# Fitting an antibody to a cyclophilin-like surface

The surface this antibody covers is a patch of strands and surrounding loops on a cyclophilin-like fold protein from Enterococcus. Tyrosines and a leucine share the patch with polar and charged side chains. The binder is an Fv, made of the variable domains of a heavy chain (HC) and a light chain (LC).

Target sequence: MIRLRINGTEFHVVLEKNSAVKKLQEILPDTFSMNDLHQNEKYYDLSQKLPTNAQRVGMIEAGDVMLYGNSTLVIFYHSFETSYSYTRIGRIKNEGNLADQLGNGALEVERIH

Starting binder: VH: QVQLVQSGAELKKPGASVKLSCKASGYDFDNHQISWVKQATGQGLEWIGEIDPLVDDTYYNEKFKGRATLTADKSTSTAYMELRSLRSEDSAVYFCAREKYKLGLDIWGTGTTVTVSS VL: DIQMTQSPSSLSASVGDRVTITCKASDHIRGYLAWYQQKPGQAPRLLISGASTLQTGVPSRFSGSGTGKDYTLTISSLQPEDFATYYCQQVYRLPRTFGGGTKVEIK

The two are predicted to dock like this:
Amino acid sequence: MIRLRINGTEFHVVLEKNSAVKKLQEILPDTFSMNDLHQNEKYYDLSQKLPTNAQRVGMIEAGDVMLYGNSTLVIFYHSFETSYSYTRIGRIKNEGNLADQLGNGALEVERIH
Amino acid sequence: QVQLVQSGAELKKPGASVKLSCKASGYDFDNHQISWVKQATGQGLEWIGEIDPLVDDTYYNEKFKGRATLTADKSTSTAYMELRSLRSEDSAVYFCAREKYKLGLDIWGTGTTVTVSS
Amino acid sequence: DIQMTQSPSSLSASVGDRVTITCKASDHIRGYLAWYQQKPGQAPRLLISGASTLQTGVPSRFSGSGTGKDYTLTISSLQPEDFATYYCQQVYRLPRTFGGGTKVEIK
């Protein structure tokens, strides 16, 4: 599990068990900025490539945490169909209204240890 | 420098096949999809299909499905489009272009002219 | 397939004019729209992504707007180098369809 503080709110990411997640936990900074993409998702380009097992997911759900390509970490805050492939990283647990909590702009994210 | 370098012009007869190449440099080839776009002389842009080199998945415009084949060679960072059973209406410039994740086609090759004539 | 209807198909304008080009999608595309400029003999150039985000090196006289199905590209003060054909493209669903293009001619 990874704990993130965003806009004063703590979020818990329930992690998948895979090599991408293992490497992510080693390299994810204690603080980082996420950019907004089309008012649907936040993304952060990692400093290192991760191992991948990308697959079609068909449907994104709000709260999904994914890896696009080998270095782009994505948090989705709306649900929609997609044709893109992702490596699944995890899911935000008990997010309430995630769109309201994250807003439409860039985010400053703090990883809580 | 990020660029896509396309193969040279092709002159073909009806019924032949052509295989066009698109060599990427200056970026991580596996991290971006590559689209192929047709433009006949004096006409608009027509999306043919795309390939995701990371997972080797392809998607085609139905108009080209069954005649076009997209492939990628990760070891040479090169995408390919083969177009079979050529007709005169296949005469066009064919572009390859890199997708920036959900933002559109940010890097374009210079295009390959294919001429199909008897 | 999502059809992209672009209008006008061509226009003539003078240097300094405000030019507006429209692109209408047959279904909602949620802002997943790109605009391209193409000059004769050249590959297209990405101008705007996400309906409104200006690409690096694109002059500030270019702007984009729109939501849902209806999108616009605006050139606030047309310059001689803006003579080109402009295309929209939706990147929301497959196939990634283009608009029919708008040829802008400078008087």

All structures and binding changes here are computed predictions, not laboratory observations. Numbering runs sequentially along each chain, and residues without an HC or LC label belong to the target. Each round mutates the baseline, meaning the best design so far.

## The heavy-chain loops

In round 1, predicted affinity following HC Q33M and HC V55L turns out about unchanged. HC M33 rests against Y84 as the glutamine does, while HC L55 keeps the valine's contact with A54 but loses S85. HC Y101 also picks up V74. These look like even trades, and the baseline stays.

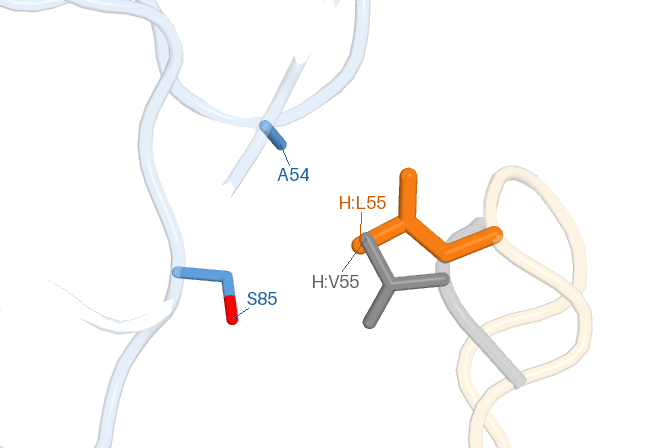
HC V55L near A54 and S85, with the old side chain in gray, the new one in orange and target residues in blue. Throughout, dashed lines are the polar contacts of just the one model drawn; the text goes by what most predictions agree on, which may be fewer bonds.

Round 2 assesses HC D57W, whose modelled binding is on par with the baseline. The aspartate, in CDR-H2, lies against R56 and forms a salt bridge with it. Tryptophan keeps only the packing, which suggests that the charge pair is dispensable. The mutation is not kept.

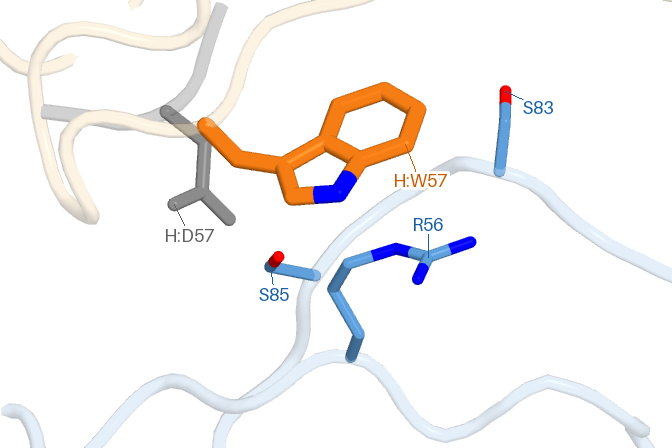
HC D57W beside target residues R56, S83 and S85.

Round 3's mutant, HC Y101R, is classed by prediction as affinity-enhancing. The tyrosine, in CDR-H3, sits among L37, E41, Y68, Y84 and Y86, hydrogen bonding to E41 and Y86. Arginine instead lies against Y43 and Y68 and forms a salt bridge with D45, while HC E99 switches its hydrogen bond from Y84 to Y68. A long, positive side chain plausibly suits this mix of aromatic rings and acids. This becomes the baseline.

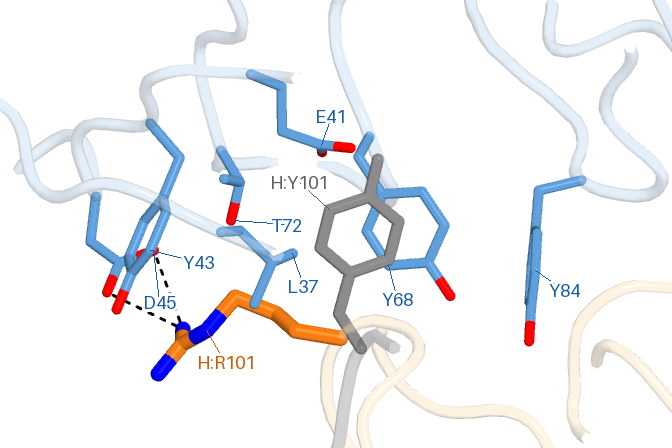
HC Y101R among target residues L37, E41, Y43, D45, Y68 and Y84.

## The light chain near S83 and Y84

For LC Y92R in round 4, the computed change in binding is a decrease. The backbone hydrogen bond from this CDR-L3 position to S83 survives, but the tyrosine's bond to the E81 backbone goes. LC R30 also lets go of N40 and F80, although LC Y32 gains a bond to N40. The losses may outweigh that gain, and the tyrosine stays.

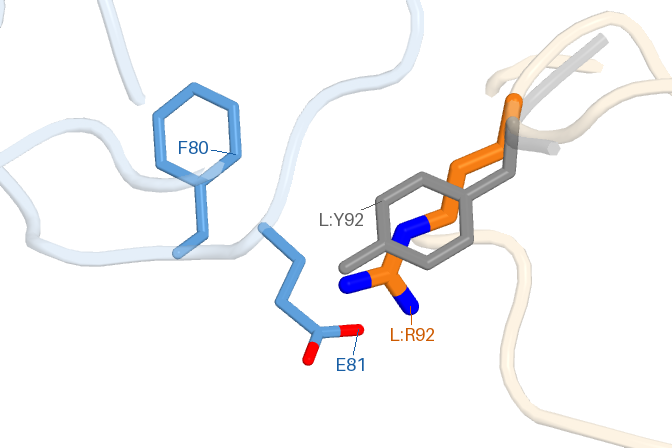
LC Y92R next to target residues F80 and E81.

With LC Y32H and LC R96W in round 5, predicted recognition of the target is far poorer than in the baseline. Beforehand, LC Y32 touches H38 and Y84, and LC R96 touches Y84 and hydrogen bonds to S83. The variant has no reliable modelled pose, so its contacts cannot explain the drop or assign it to either mutation. Both are discarded.

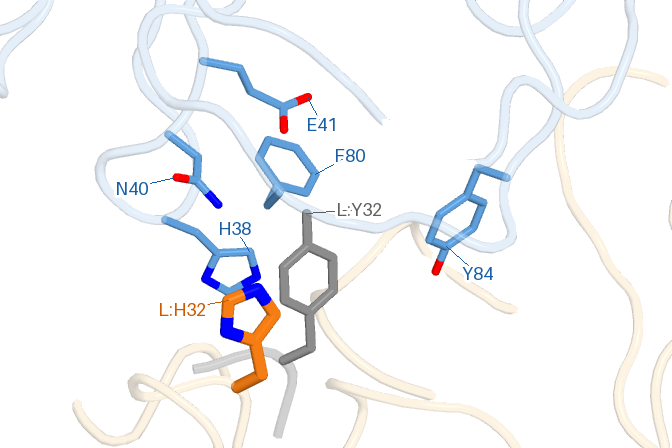
LC Y32H with target residues H38, N40, E41, F80 and Y84.

## Around K49, G69 and N70

In round 6, expected affinity after HC D28L comes out far lower. The CDR-H1 aspartate forms a salt bridge with K49 and a hydrogen bond with N70. Leucine can make neither and only grazes K49. This spot appears to need a polar, probably acidic, partner, so the aspartate remains.

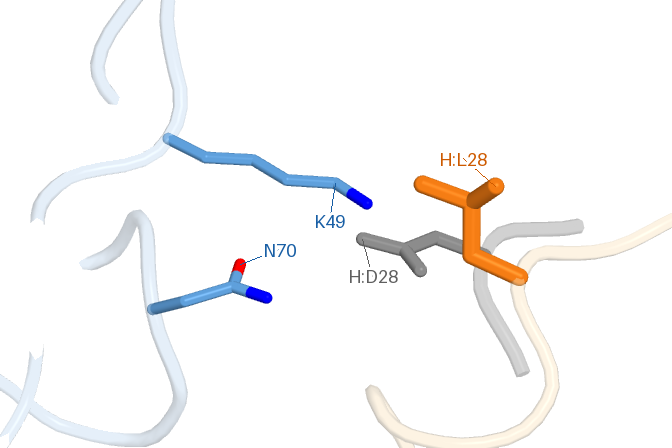
HC D28L beside target residues K49 and N70.

Round 7 tests HC L54T, and its predicted binding is far weaker than the baseline's. Leucine nestles against T52 and G69, which the shorter, more polar threonine hardly reaches. HC D28 and HC N31 also lose their hold on N70. New polar contacts from HC D30 and HC T58 apparently fail to compensate, and leucine is retained.

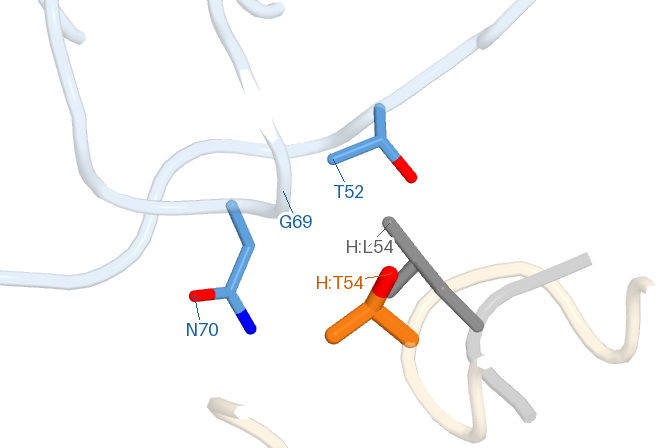
HC L54T near target residues T52, G69 and N70.

## Both chains around Y84

Round 8's mutant, LC V91T, is predicted to be strongly affinity-reducing. The valine hydrogen bonds to Y84 through its backbone, which threonine could in principle do too. The variant cannot be placed on the target with confidence, leaving the loss unexplained. The baseline holds.

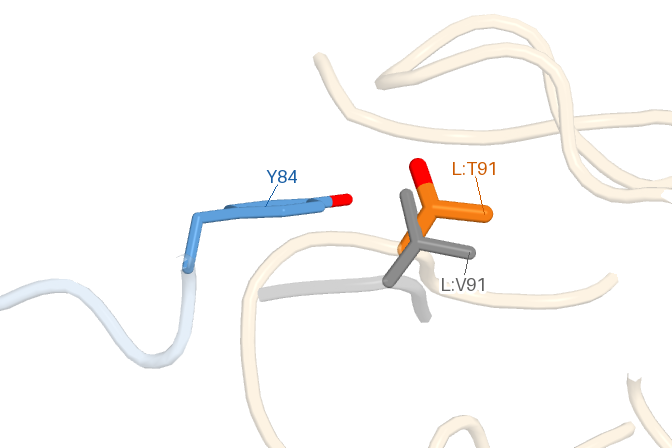
LC V91T beside target residue Y84.

For LC Y92N with LC L94Y in round 9, the modelled binding change is a large decrease. In the baseline, LC Y92 bonds to E81 and S83, and LC L94 leans on S83. Shrinking one side chain while enlarging the other may spoil the loop's fit, but there is no trustworthy pose to check. Neither is kept.

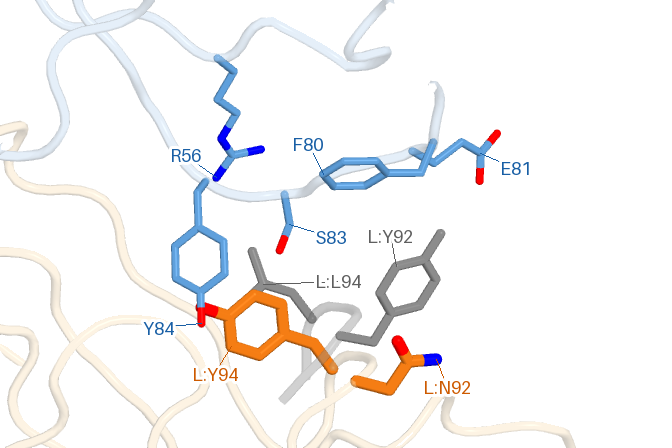
LC Y92N and LC L94Y with target residues R56, F80, E81, S83 and Y84.

In round 10's variant, LC L94F plus LC R96L, computed recognition is much poorer. LC F94 keeps the S83 contact and adds Y84, but LC L96 loses the arginine's hydrogen bond to S83 and scarcely meets Y84. LC Y32 also comes away from Y84. Losing the arginine is a plausible cause, though the pairing prevents a firm verdict. Both mutations are dropped.

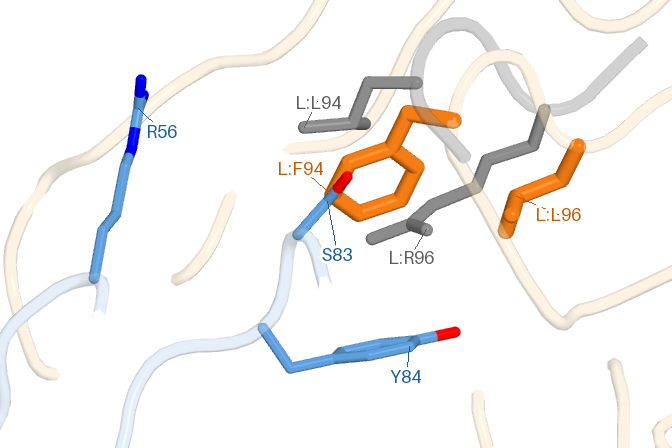
LC L94F and LC R96L near target residues R56, S83 and Y84.

In round 11, predicted affinity following HC Q33H turns out higher. The glutamine by now only brushes Y68 and Y84, whereas histidine settles against Y84, perhaps because its flat ring complements the tyrosine's. HC Y59 gains contacts with R56 and the S83 backbone, while HC E99 loses its bond to Y68 and HC R101 leaves Y43. The histidine joins the baseline.

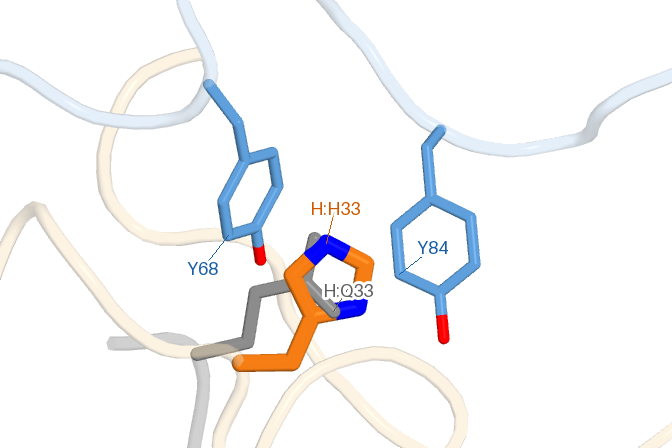
HC Q33H with target residues Y68 and Y84.

## From the E41 strand to the A54 and R56 loop

Round 12 assesses HC L54V with HC R101Y, and modelled binding is far weaker. Valine loses the leucine's contact with G69 and barely reaches A54. In this baseline, HC R101 forms its salt bridge with E41; tyrosine replaces that with a hydrogen bond and adds packing against L37 and Y86. Either mutation could contribute, and neither carries forward.

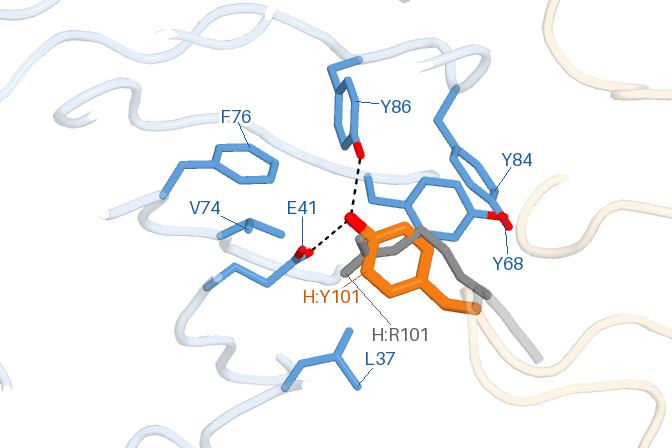
HC R101Y among target residues L37, E41, Y68, Y84 and Y86.

Round 13's mutant, HC L54M with LC Y32K, is computed to be strongly affinity-reducing. It replaces the leucine against A54 and G69, and the ring against H38, with flexible side chains. No dependable pose emerges, so the cause remains open and the baseline stands.

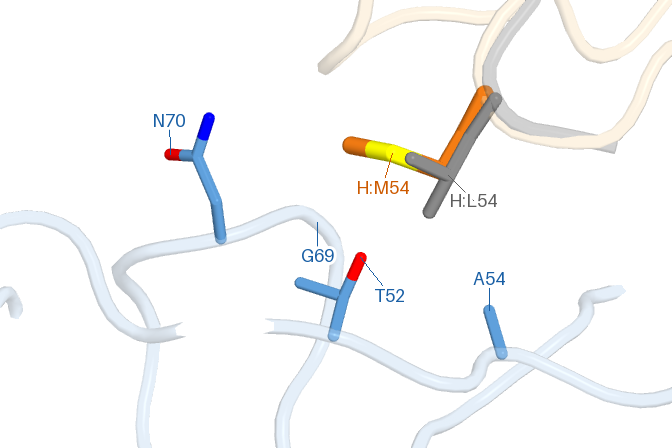
HC L54M near target residues T52, A54, G69 and N70.

For HC D56G with HC D57A in round 14, the predicted change in binding is an increase. HC D57 gives up its packing and salt bridge with R56, HC D56 has no lasting contact to lose, and neither replacement makes one. Contacts therefore do not explain the gain. Removing adjacent negative charges or adding glycine's flexibility might ease strain in CDR-H2. Both mutations enter the baseline.

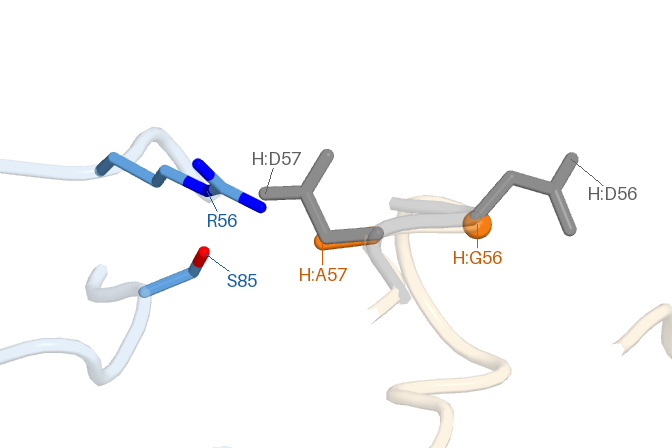
HC D56G and HC D57A beside target residues R56 and S85.

## The heavy chain at Y68 and Y84

With HC H33L in round 15, expected recognition is far poorer than in the baseline. Leucine still touches Y84, and LC L94 and LC R96 even gain contacts with S83, so no lost contact accounts for the result. Histidine's shape or polarity may matter, and it stays.

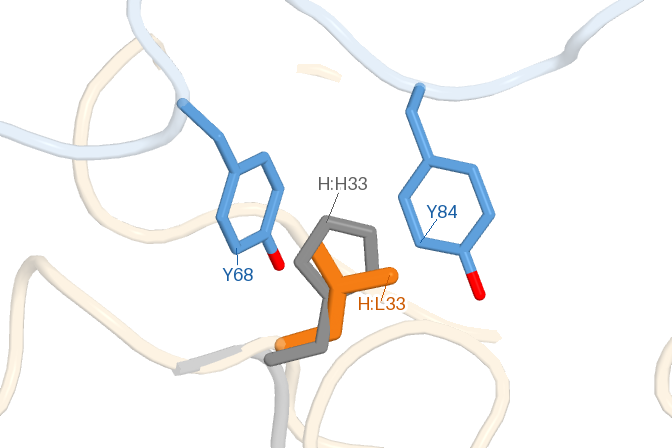
HC H33L with target residues Y68 and Y84.

In round 16, computed affinity after HC R101Y alone is lower. Tyrosine packs more widely and keeps the bond to Y86, but trades the E41 salt bridge for a hydrogen bond. Neighbouring HC K102 gains packing with E41 while losing packing with H38 and a backbone bond to Y84. Charge seems to be worth more here than extra packing, and arginine is retained.

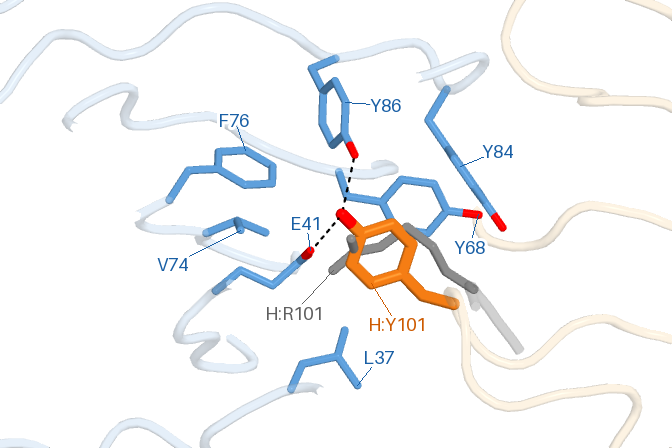
HC R101Y with target residues L37, E41, Y68, V74, F76, Y84 and Y86.

## The whole interface

The best design comes from round 14. It carries HC Q33H, D56G, D57A and Y101R with an unchanged light chain, and is predicted to bind far better than the start, through a confidently modelled interface.

Its sequence: VH: QVQLVQSGAELKKPGASVKLSCKASGYDFDNHHISWVKQATGQGLEWIGEIDPLVGATYYNEKFKGRATLTADKSTSTAYMELRSLRSEDSAVYFCAREKRKLGLDIWGTGTTVTVSS VL: DIQMTQSPSSLSASVGDRVTITCKASDHIRGYLAWYQQKPGQAPRLLISGASTLQTGVPSRFSGSGTGKDYTLTISSLQPEDFATYYCQQVYRLPRTFGGGTKVEIK

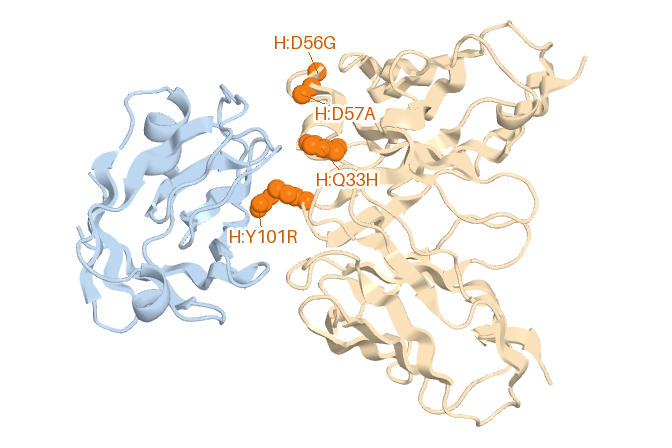
The final complex, with the target in pale blue, the binder in pale orange and side chains that differ from the start as orange spheres.

The predictions favor a binder that surrounds Y84 and meets the nearby acid with positive charge. HC H33, E99, R101 and K102 all touch Y84, and the last two form salt bridges with E41. Histidine is preferred to glutamine or leucine at HC 33, and arginine to tyrosine at HC 101.

Further out, they favor an acid at HC 28 for K49 and N70, and a leucine at HC 54 to reach A54 and G69. Small, neutral residues do well as a pair at HC 56 and 57, even without a salt bridge to R56.

They argue against shortening HC 54 or putting leucine in place of the polar residues at HC 28 and 33. They also favor keeping LC Y32, which meets H38 and N40, and leaving CDR-L3 alone. Every variant with a light-chain mutation is predicted to bind more weakly, although most of those mutations come in pairs that hide their individual effects.